An alanine on a helix of the target, a BrnT family toxin from Paracoccaceae, offered the starting nanobody both a backbone hydrogen bond and a small hydrophobic surface to lean against.

Target sequence: MTRLFTWDETKRLKTLEKHGLDFLDVISIFAADHLIIPARSDAEDRFAAIADWNGIMVAVFFTIRGDTTRIITARRARRHERNLYQTLYTRRDQENGIPH

Starting nanobody sequence: EVQLLESGGGEVQPGGSLRLSCAASGFTFSDAIMSWYRQAPGKQREWVSVIAFTGNTNYAESVKGRFTISRDNAKNTLYLQMSSLRAEDTAVYYCAKFLFGLGGAPGGLAFYWGQGTLVTVKP

Structure prediction before any mutation:
């Protein structure tokens, strides 16, 4: 139960080159505030994790295979995805009553 | 078995500093994604900071610029350096080892937790 992530290394390098997002880093959003939404796929149940990673809103696409999580790709979150995330964490902030 | 033991909490004046430590055992520390969470009385536990096994970090907006997460893989120890402390930082602080669970949204048993260490920022 130490580490449960897998991915295609070629895809990791392409995603890093294209979007500046390294799978080795962005999977840390699962250990931080994030929002899971379903993602469309013909072949398997697929999900997107939406989070703020160092001031950049990201979408990390994954599927679950047994006891592992396979990272498919990552990109910057789109407007609708950012709006869903902000709705969740704006309501949470108000309910927590944290002064600002 | 996974064990996490926090220390370094205490009372501090506003604007003061504290360094929290988390001694870890029972797993390969360098492979783990580690986080700090906190829980103020009567509130839900909230995320504070995360460190990837690459060493890259992220912070909740409320603590950004004031708190620094770090890890020492040789000592199997996670740290949280807190500075410019405010009354709203008063909470029990928990070291957390990420654990991805099956069964839908990863909001269930996502972590092994320590027992917590209390930080009190005096009014």
């Amino acid at each position: 139960m130490t580490r449960l992530f897998t991915w295609d290394e070629t895809k990791r390098l392409k995603t890093l080159e294209k979007h500046g997002l390294d799978f080795l880093d962005v999977i840390s959003i699962f250990a931080a505030d994030h929002l899971i939404i379903p993602a469309r796929s013909d072949a398997e149940d697929r999900f997107a994790a939406i989070a703020d990673w160092n001031g950049i809103m990201v979408a990390v696409f994954f599927t679950i295979r047994g006891d592992t999580t396979r990272i498919i790709t990552a990109r910057r979150a789109r407007r609708h995805e950012r709006n869903l995330y902000q709705t969740l964490y704006t309501r949470r902030d108000q309910e927590n009553g944290i002064p600002h | 078995e996974v064990q996490l033991l926090e220390s370094g909490g205490g009372e501090v004046q506003p604007g003061g500093s504290l360094r929290l430590s988390c001694a870890a055992s029972g797993f390969t520390f360098s492979d783990a994604i580690m986080s700090w969470y906190r829980q103020a009385p009567g509130k839900q536990r909230e995320w504070v900071s995360v460190i990837a096994f690459t060493g890259n970090t992220n912070y909740a907006e409320s603590v950004k610029g004031r708190f620094t997460i770090s890890r020492d893989n040789a000592k199997n120890t996670l740290y949280l350096q807190m500075s410019s402390l405010r009354a709203e930082d008063t909470a029990v602080y928990y070291c957390a080892k990420f654990l991805f669970g099956l069964g839908g949204a990863p909001g269930g048993l996502a972590f092994y937790w320590g027992q917590g260490t209390l930080v009190t920022v005096k009014p």

That alanine was target A31 (numbering runs sequentially along each chain). Binder S35 bonded to its backbone, while F98 and F111 of CDR3 rested against it. In CDR2, binder T54 and N56 formed hydrogen bonds with target D25. All structures and outcomes here are computed predictions, plausible but untested by experiment.

## Variant 1

The short version for F to V at position 98, P to H at position 106 and Y to W at position 112: worse predicted binding. Binder F98 had lain against target F5, F30 and A31, P106 had met target I36, and Y112 had grazed target M1. The variant could not be placed reliably, leaving the cause open.

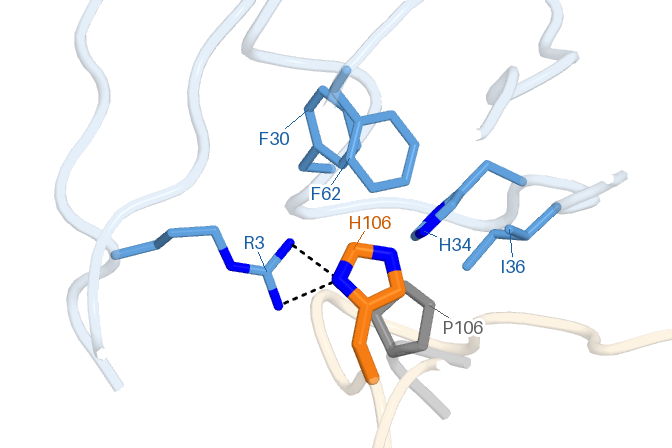
P to H at position 106, with the old side chain gray, the new one orange and target residues, including H34 and I36, blue. Each close-up shows one of several predicted models, with close polar atoms joined by dashes; the text follows the consensus of the predictions, so the two can differ.

## Variant 2

Following N to G at position 56, F to L at position 98 and L to D at position 99, the modelled complex showed impaired binding. Glycine removed the side chain that had engaged target D25, and aspartate put a charge where leucine had touched target M1. No dependable pose emerged to separate these effects.

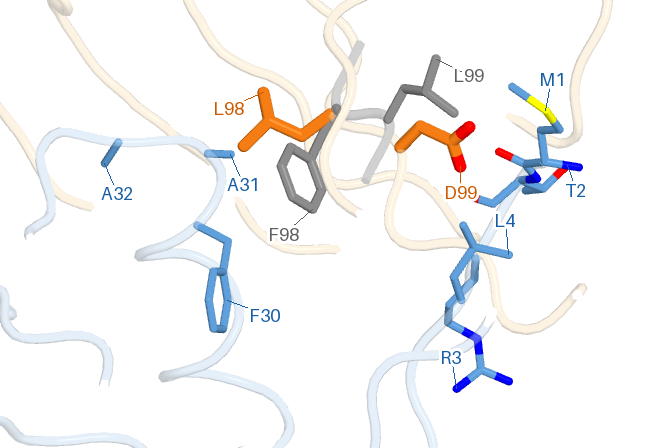
F to L at position 98 and L to D at position 99, overlaid on the earlier pose near target M1, F30 and A31.

## Variant 3

Compared with the running best, the binder carrying A to S at position 52, F to L at position 98 and L to R at position 109 lost predicted affinity. Binder A52 had only brushed target L24, D25 and S28, and L109 had lacked a steady partner. The new pose was uncertain, and no single mutation could be blamed.

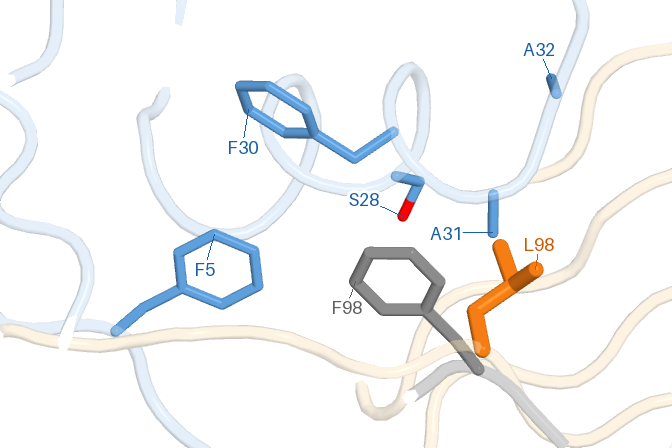
F to L at position 98, overlaid on the earlier pose near target F5, F30 and A31.

## Variant 4

After S to D at position 35, predicted binding deteriorated. Serine had hydrogen-bonded to the backbone of target A31. Aspartate is larger, charged and normally unable to donate a hydrogen bond, so it probably suited that spot poorly, though no reliable pose confirmed this.

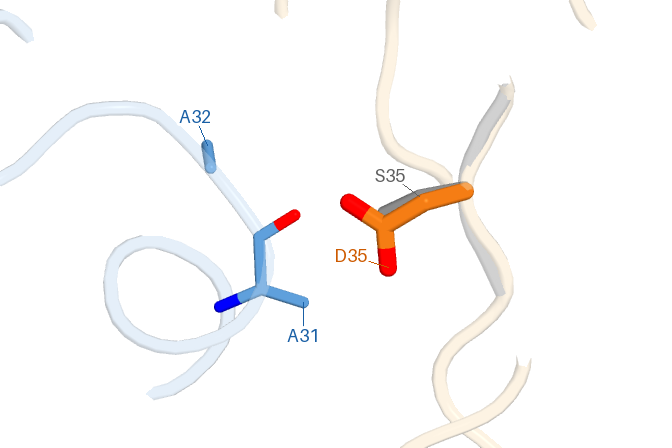
S to D at position 35, overlaid on the earlier pose beside target A31 and A32.

## Variant 5

The computed binding call for F to W at position 100 was a loss. Phenylalanine had rested on target I64 and T69. The larger indole may have been hard to accommodate, but the variant's placement was too uncertain to tell.

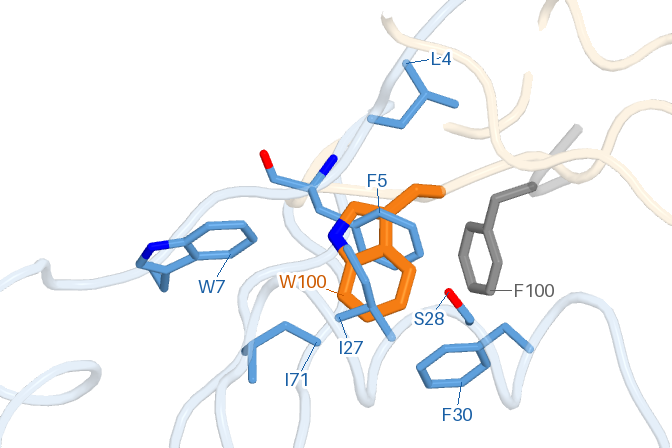
F to W at position 100, overlaid on the earlier pose near target L4, F5 and F30.

## Variant 6

Predicted binding after L to F at position 102 was reduced, tentatively. Leucine had leaned on target D67, and a bulkier, stiffer ring may have fitted less well beside that acidic loop residue. No trustworthy pose resulted, and the starting design remained the running best.

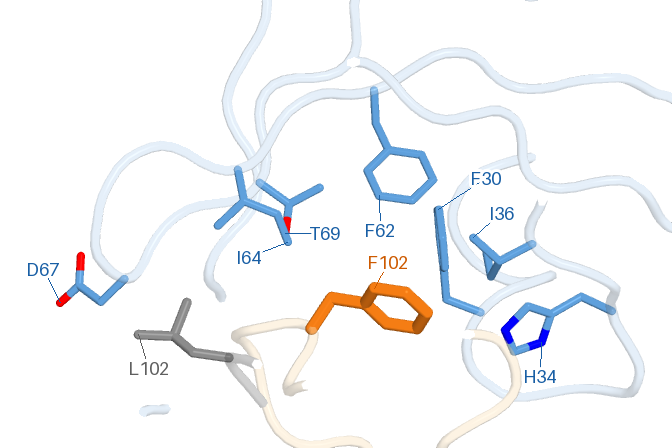
L to F at position 102, overlaid on the earlier pose near target I64, D67 and T69.

## Variant 7

The short version for D to E at position 31, F to L at position 98 and L to D at position 99: better predicted binding, and a new running best. Binder L98 kept the hydrophobic contacts with target F5, F30 and A31. Binder D99 gave up target M1 and only skimmed target L4, while E31 made no steady contact. Elsewhere, binder V50 gained target S28.

Variant 2 had shared the mutations at positions 98 and 99, so keeping N56, adding E31 or both apparently made the difference.

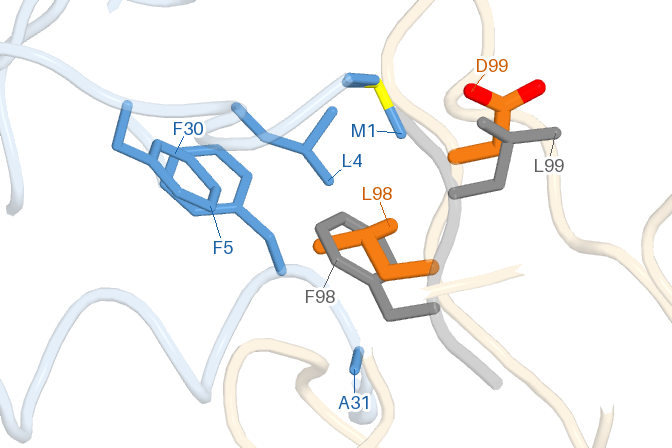
F to L at position 98 and L to D at position 99, with target M1, L4, F5, F30 and A31.

## Variant 8

Following F to Y at position 100, the modelled complex showed improved binding, and the mutation was carried forward. The ring exchanged target T69 for target L4, which binder L98 now reached too. No hydrogen bond appeared for the added hydroxyl, so the benefit may have come from CDR3 settling against that leucine.

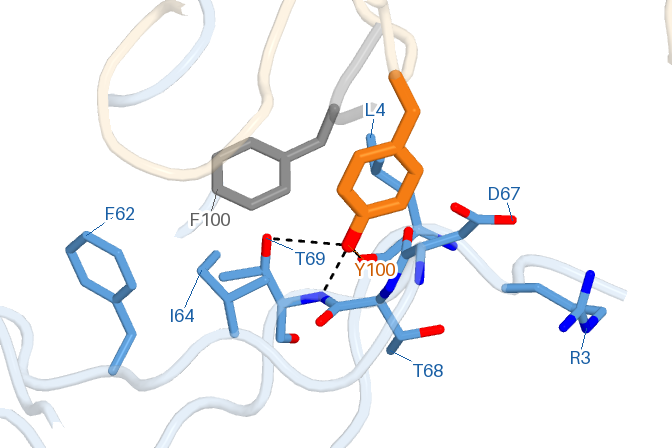
F to Y at position 100, with target L4, D67 and T69.

## Variant 9

Compared with the running best, the binder carrying L to V at position 98 lost predicted affinity. Leucine had spanned target L4, F5, F30 and A31, whereas valine reached only A31. The shorter side chain probably left this hydrophobic patch underfilled. Contacts changed elsewhere too, with binder F111 losing target A31 and Y100 gaining target F30.

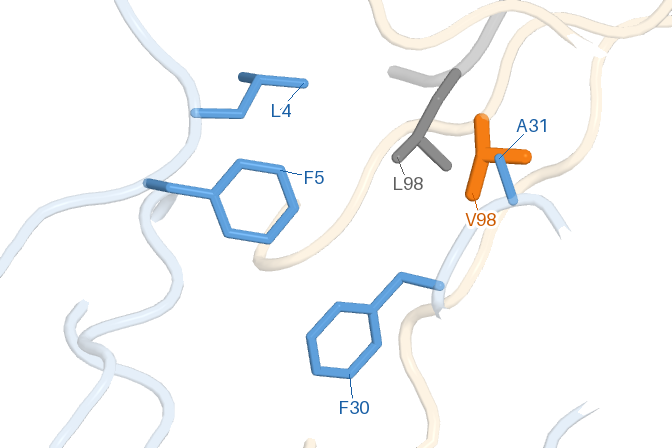
L to V at position 98, with target L4, F5, F30 and A31.

## Variant 10

After L to K at position 109, predicted binding deteriorated sharply. In the running best, this leucine lay against target F30. Lysine found no steady partner and the binder adopted a different pose, suggesting that a charge was unwelcome on this hydrophobic surface.

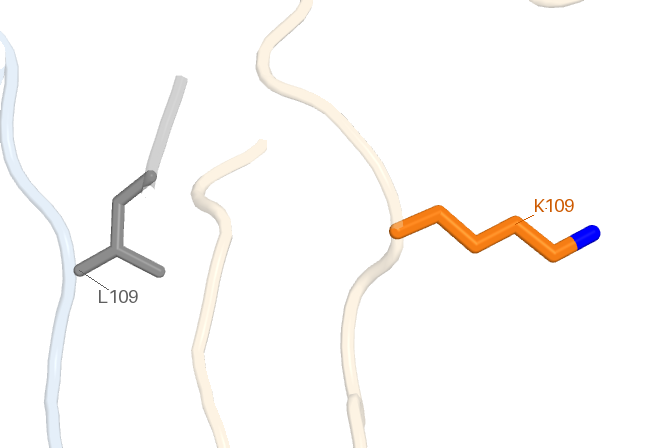
L to K at position 109, with the old binder overlaid on the new pose and no target residue close enough to draw.

## Variant 11

The computed binding call for P to L at position 106 was essentially no change. Proline no longer touched the target steadily in the running best, and neither did leucine, which probably explained the indifference. P106 stayed.

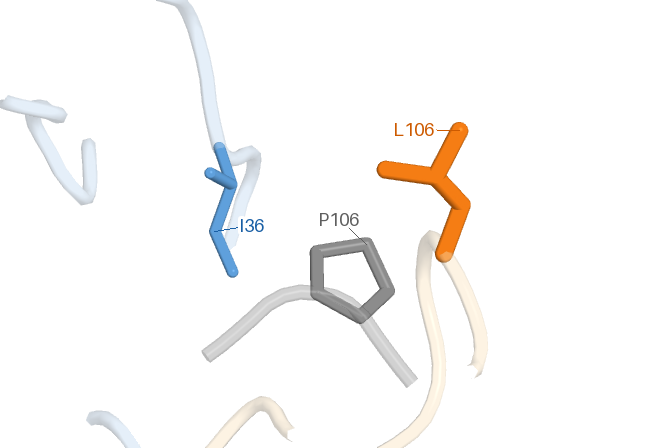
P to L at position 106, with target I36.

## Variant 12

Predicted binding after F to L at position 53 was improved, tentatively, and this variant became the running best. Phenylalanine had pressed on target L24, while leucine merely grazed target L24 and S28. However, binder A52 gained packing against target W53, T54 against target D25, and L109 against target F5. A smaller side chain may have let the surrounding interface seat more closely.

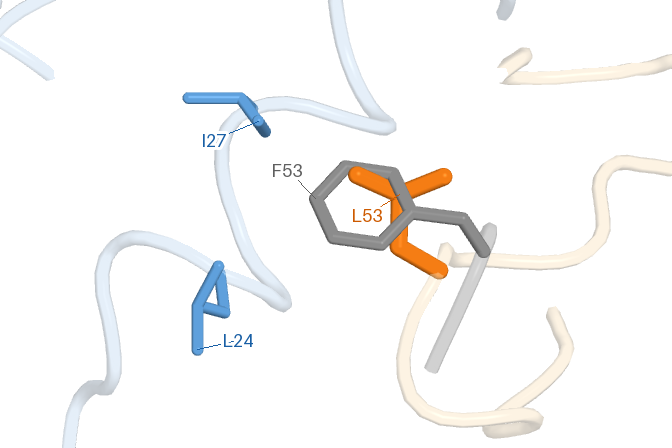
F to L at position 53, with target L24 and I27.

## Variant 13

The short version for E to I at position 31, V to L at position 50 and G to T at position 107: far worse predicted binding. Binder I31 picked up target T2, L50 kept target S28 and W53 but lost A32, and T107 had no steady partner. The pose shifted, breaking binder T57's backbone hydrogen bond to target N54 and parting L98 from target A31. Extra bulk at position 50 was a plausible cause, but was not tested alone.

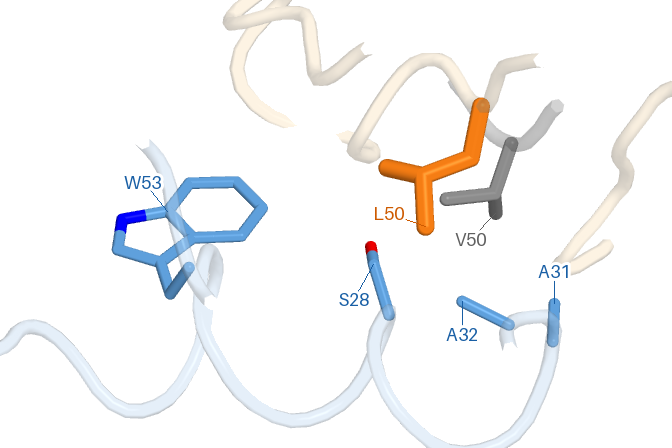
V to L at position 50, with target S28, A31, A32 and W53.

## Variant 14

Following I to H at position 33, A to M at position 52 and F to Y at position 111, the modelled complex showed severely impaired binding. Binder I33 had sat against target I27 and S28, A52 against target W53, and F111 against target A31. Added polarity or bulk may have spoiled these fits, although no credible pose showed how.

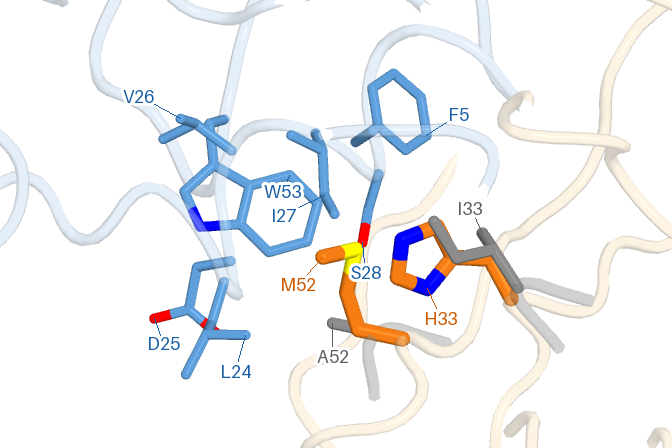
I to H at position 33 and A to M at position 52, overlaid on the earlier pose near target I27, S28 and W53.

## Variant 15

Compared with the running best, the binder carrying N to G at position 56, N to R at position 58 and G to F at position 107 showed a large loss of predicted affinity. Binder G56 forfeited the hydrogen bond to target D25, although R58 kept the one to target D52's backbone and F107 reached target I36 and F47. The pose shifted, and hydrogen bonds from binder Y37 to target A31 and from T57 to target N54 disappeared. The new packing apparently could not offset these polar losses.

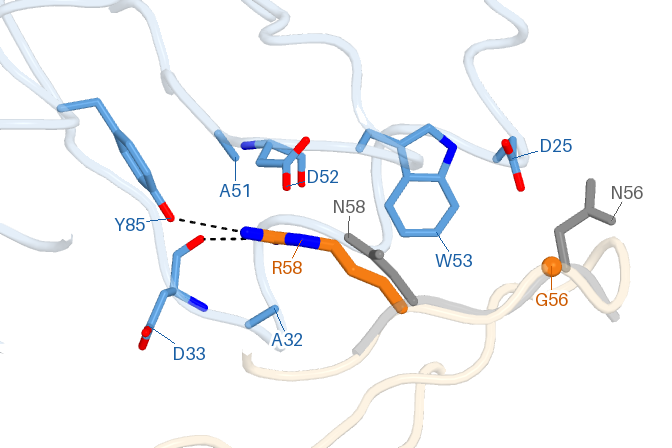
N to R at position 58 and N to G at position 56, with target D25, D52 and W53.

## Variant 16

After G to F at position 107 alone, predicted binding remained comparable, and G107 stayed. Glycine had skimmed target I64 and T69; phenylalanine made no lasting contact, and binder L109 lost target F5. This tolerance pointed to the mutations at position 56, 58 or both as the trouble in variant 15.

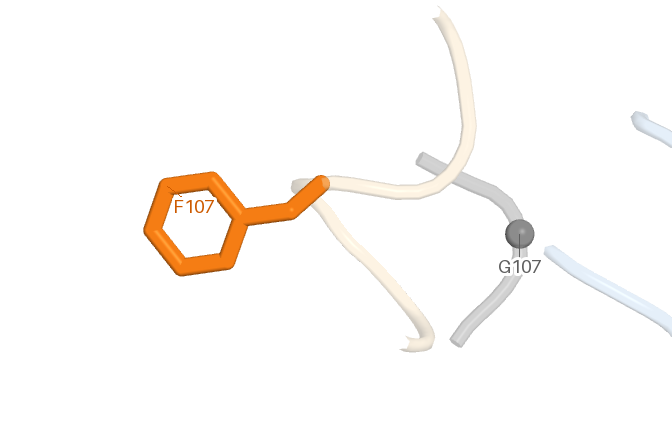
G to F at position 107, with the old binder overlaid on the new pose and no target residue within drawing range.

## Variant 17

The computed binding call for L to I at position 98, Y to S at position 100 and F to L at position 111 was little change, so none was kept. Binder I98 preserved the contacts with target L4, F5, F30 and A31, and L111 still met target A31. Binder S100 lost target D67 and scarcely reached target L4, but L109 gained L4, perhaps compensating.

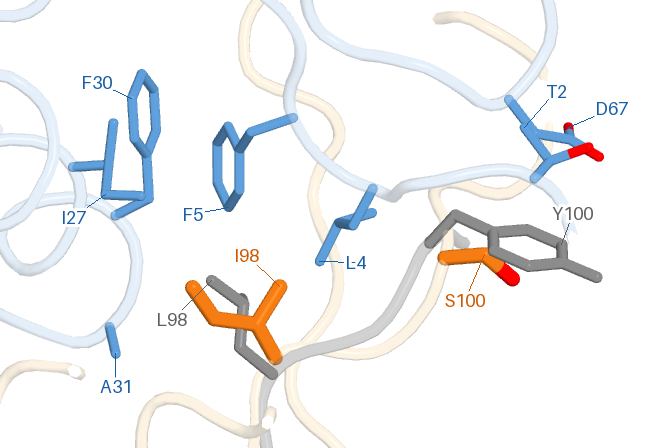
L to I at position 98 and Y to S at position 100, with target L4, F5, F30, A31 and D67.

## What the target favored

The best design overall was variant 12, with far better predicted binding than the start. It carried D to E at position 31, F to L at positions 53 and 98, L to D at position 99 and F to Y at position 100.

Final nanobody sequence: EVQLLESGGGEVQPGGSLRLSCAASGFTFSEAIMSWYRQAPGKQREWVSVIALTGNTNYAESVKGRFTISRDNAKNTLYLQMSSLRAEDTAVYYCAKLDYGLGGAPGGLAFYWGQGTLVTVKP

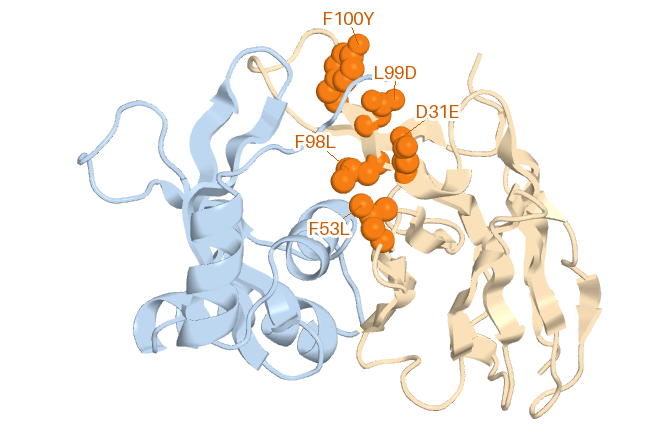
The whole final complex, with the target pale blue, the binder pale orange and side chains that differ from the start as orange spheres.

The predictions favored hydrophobic cover for target L4, F5, F30 and A31, supplied by binder L98, Y100, L109 and F111. Position 98 needed reach: leucine served, and isoleucine kept the same contacts. At position 100, tyrosine outperformed phenylalanine.

They also favored keeping the surrounding hydrogen bonds: binder S35 and Y37 to the backbone of target A31, T54 and N56 to target D25, T57 to target N54, and N58 to the backbone of target D52. Modest aliphatic side chains at binder positions 33, 50, 52 and 53 suited the surface around target I27, S28 and W53.

The mutations to avoid, by these predictions, were aspartate at position 35, valine at 98, tryptophan at 100, phenylalanine at 102 and especially lysine at 109. Glycine at 56, arginine at 58 and added bulk at 50 or 52 were also suspect, though tested only alongside other mutations.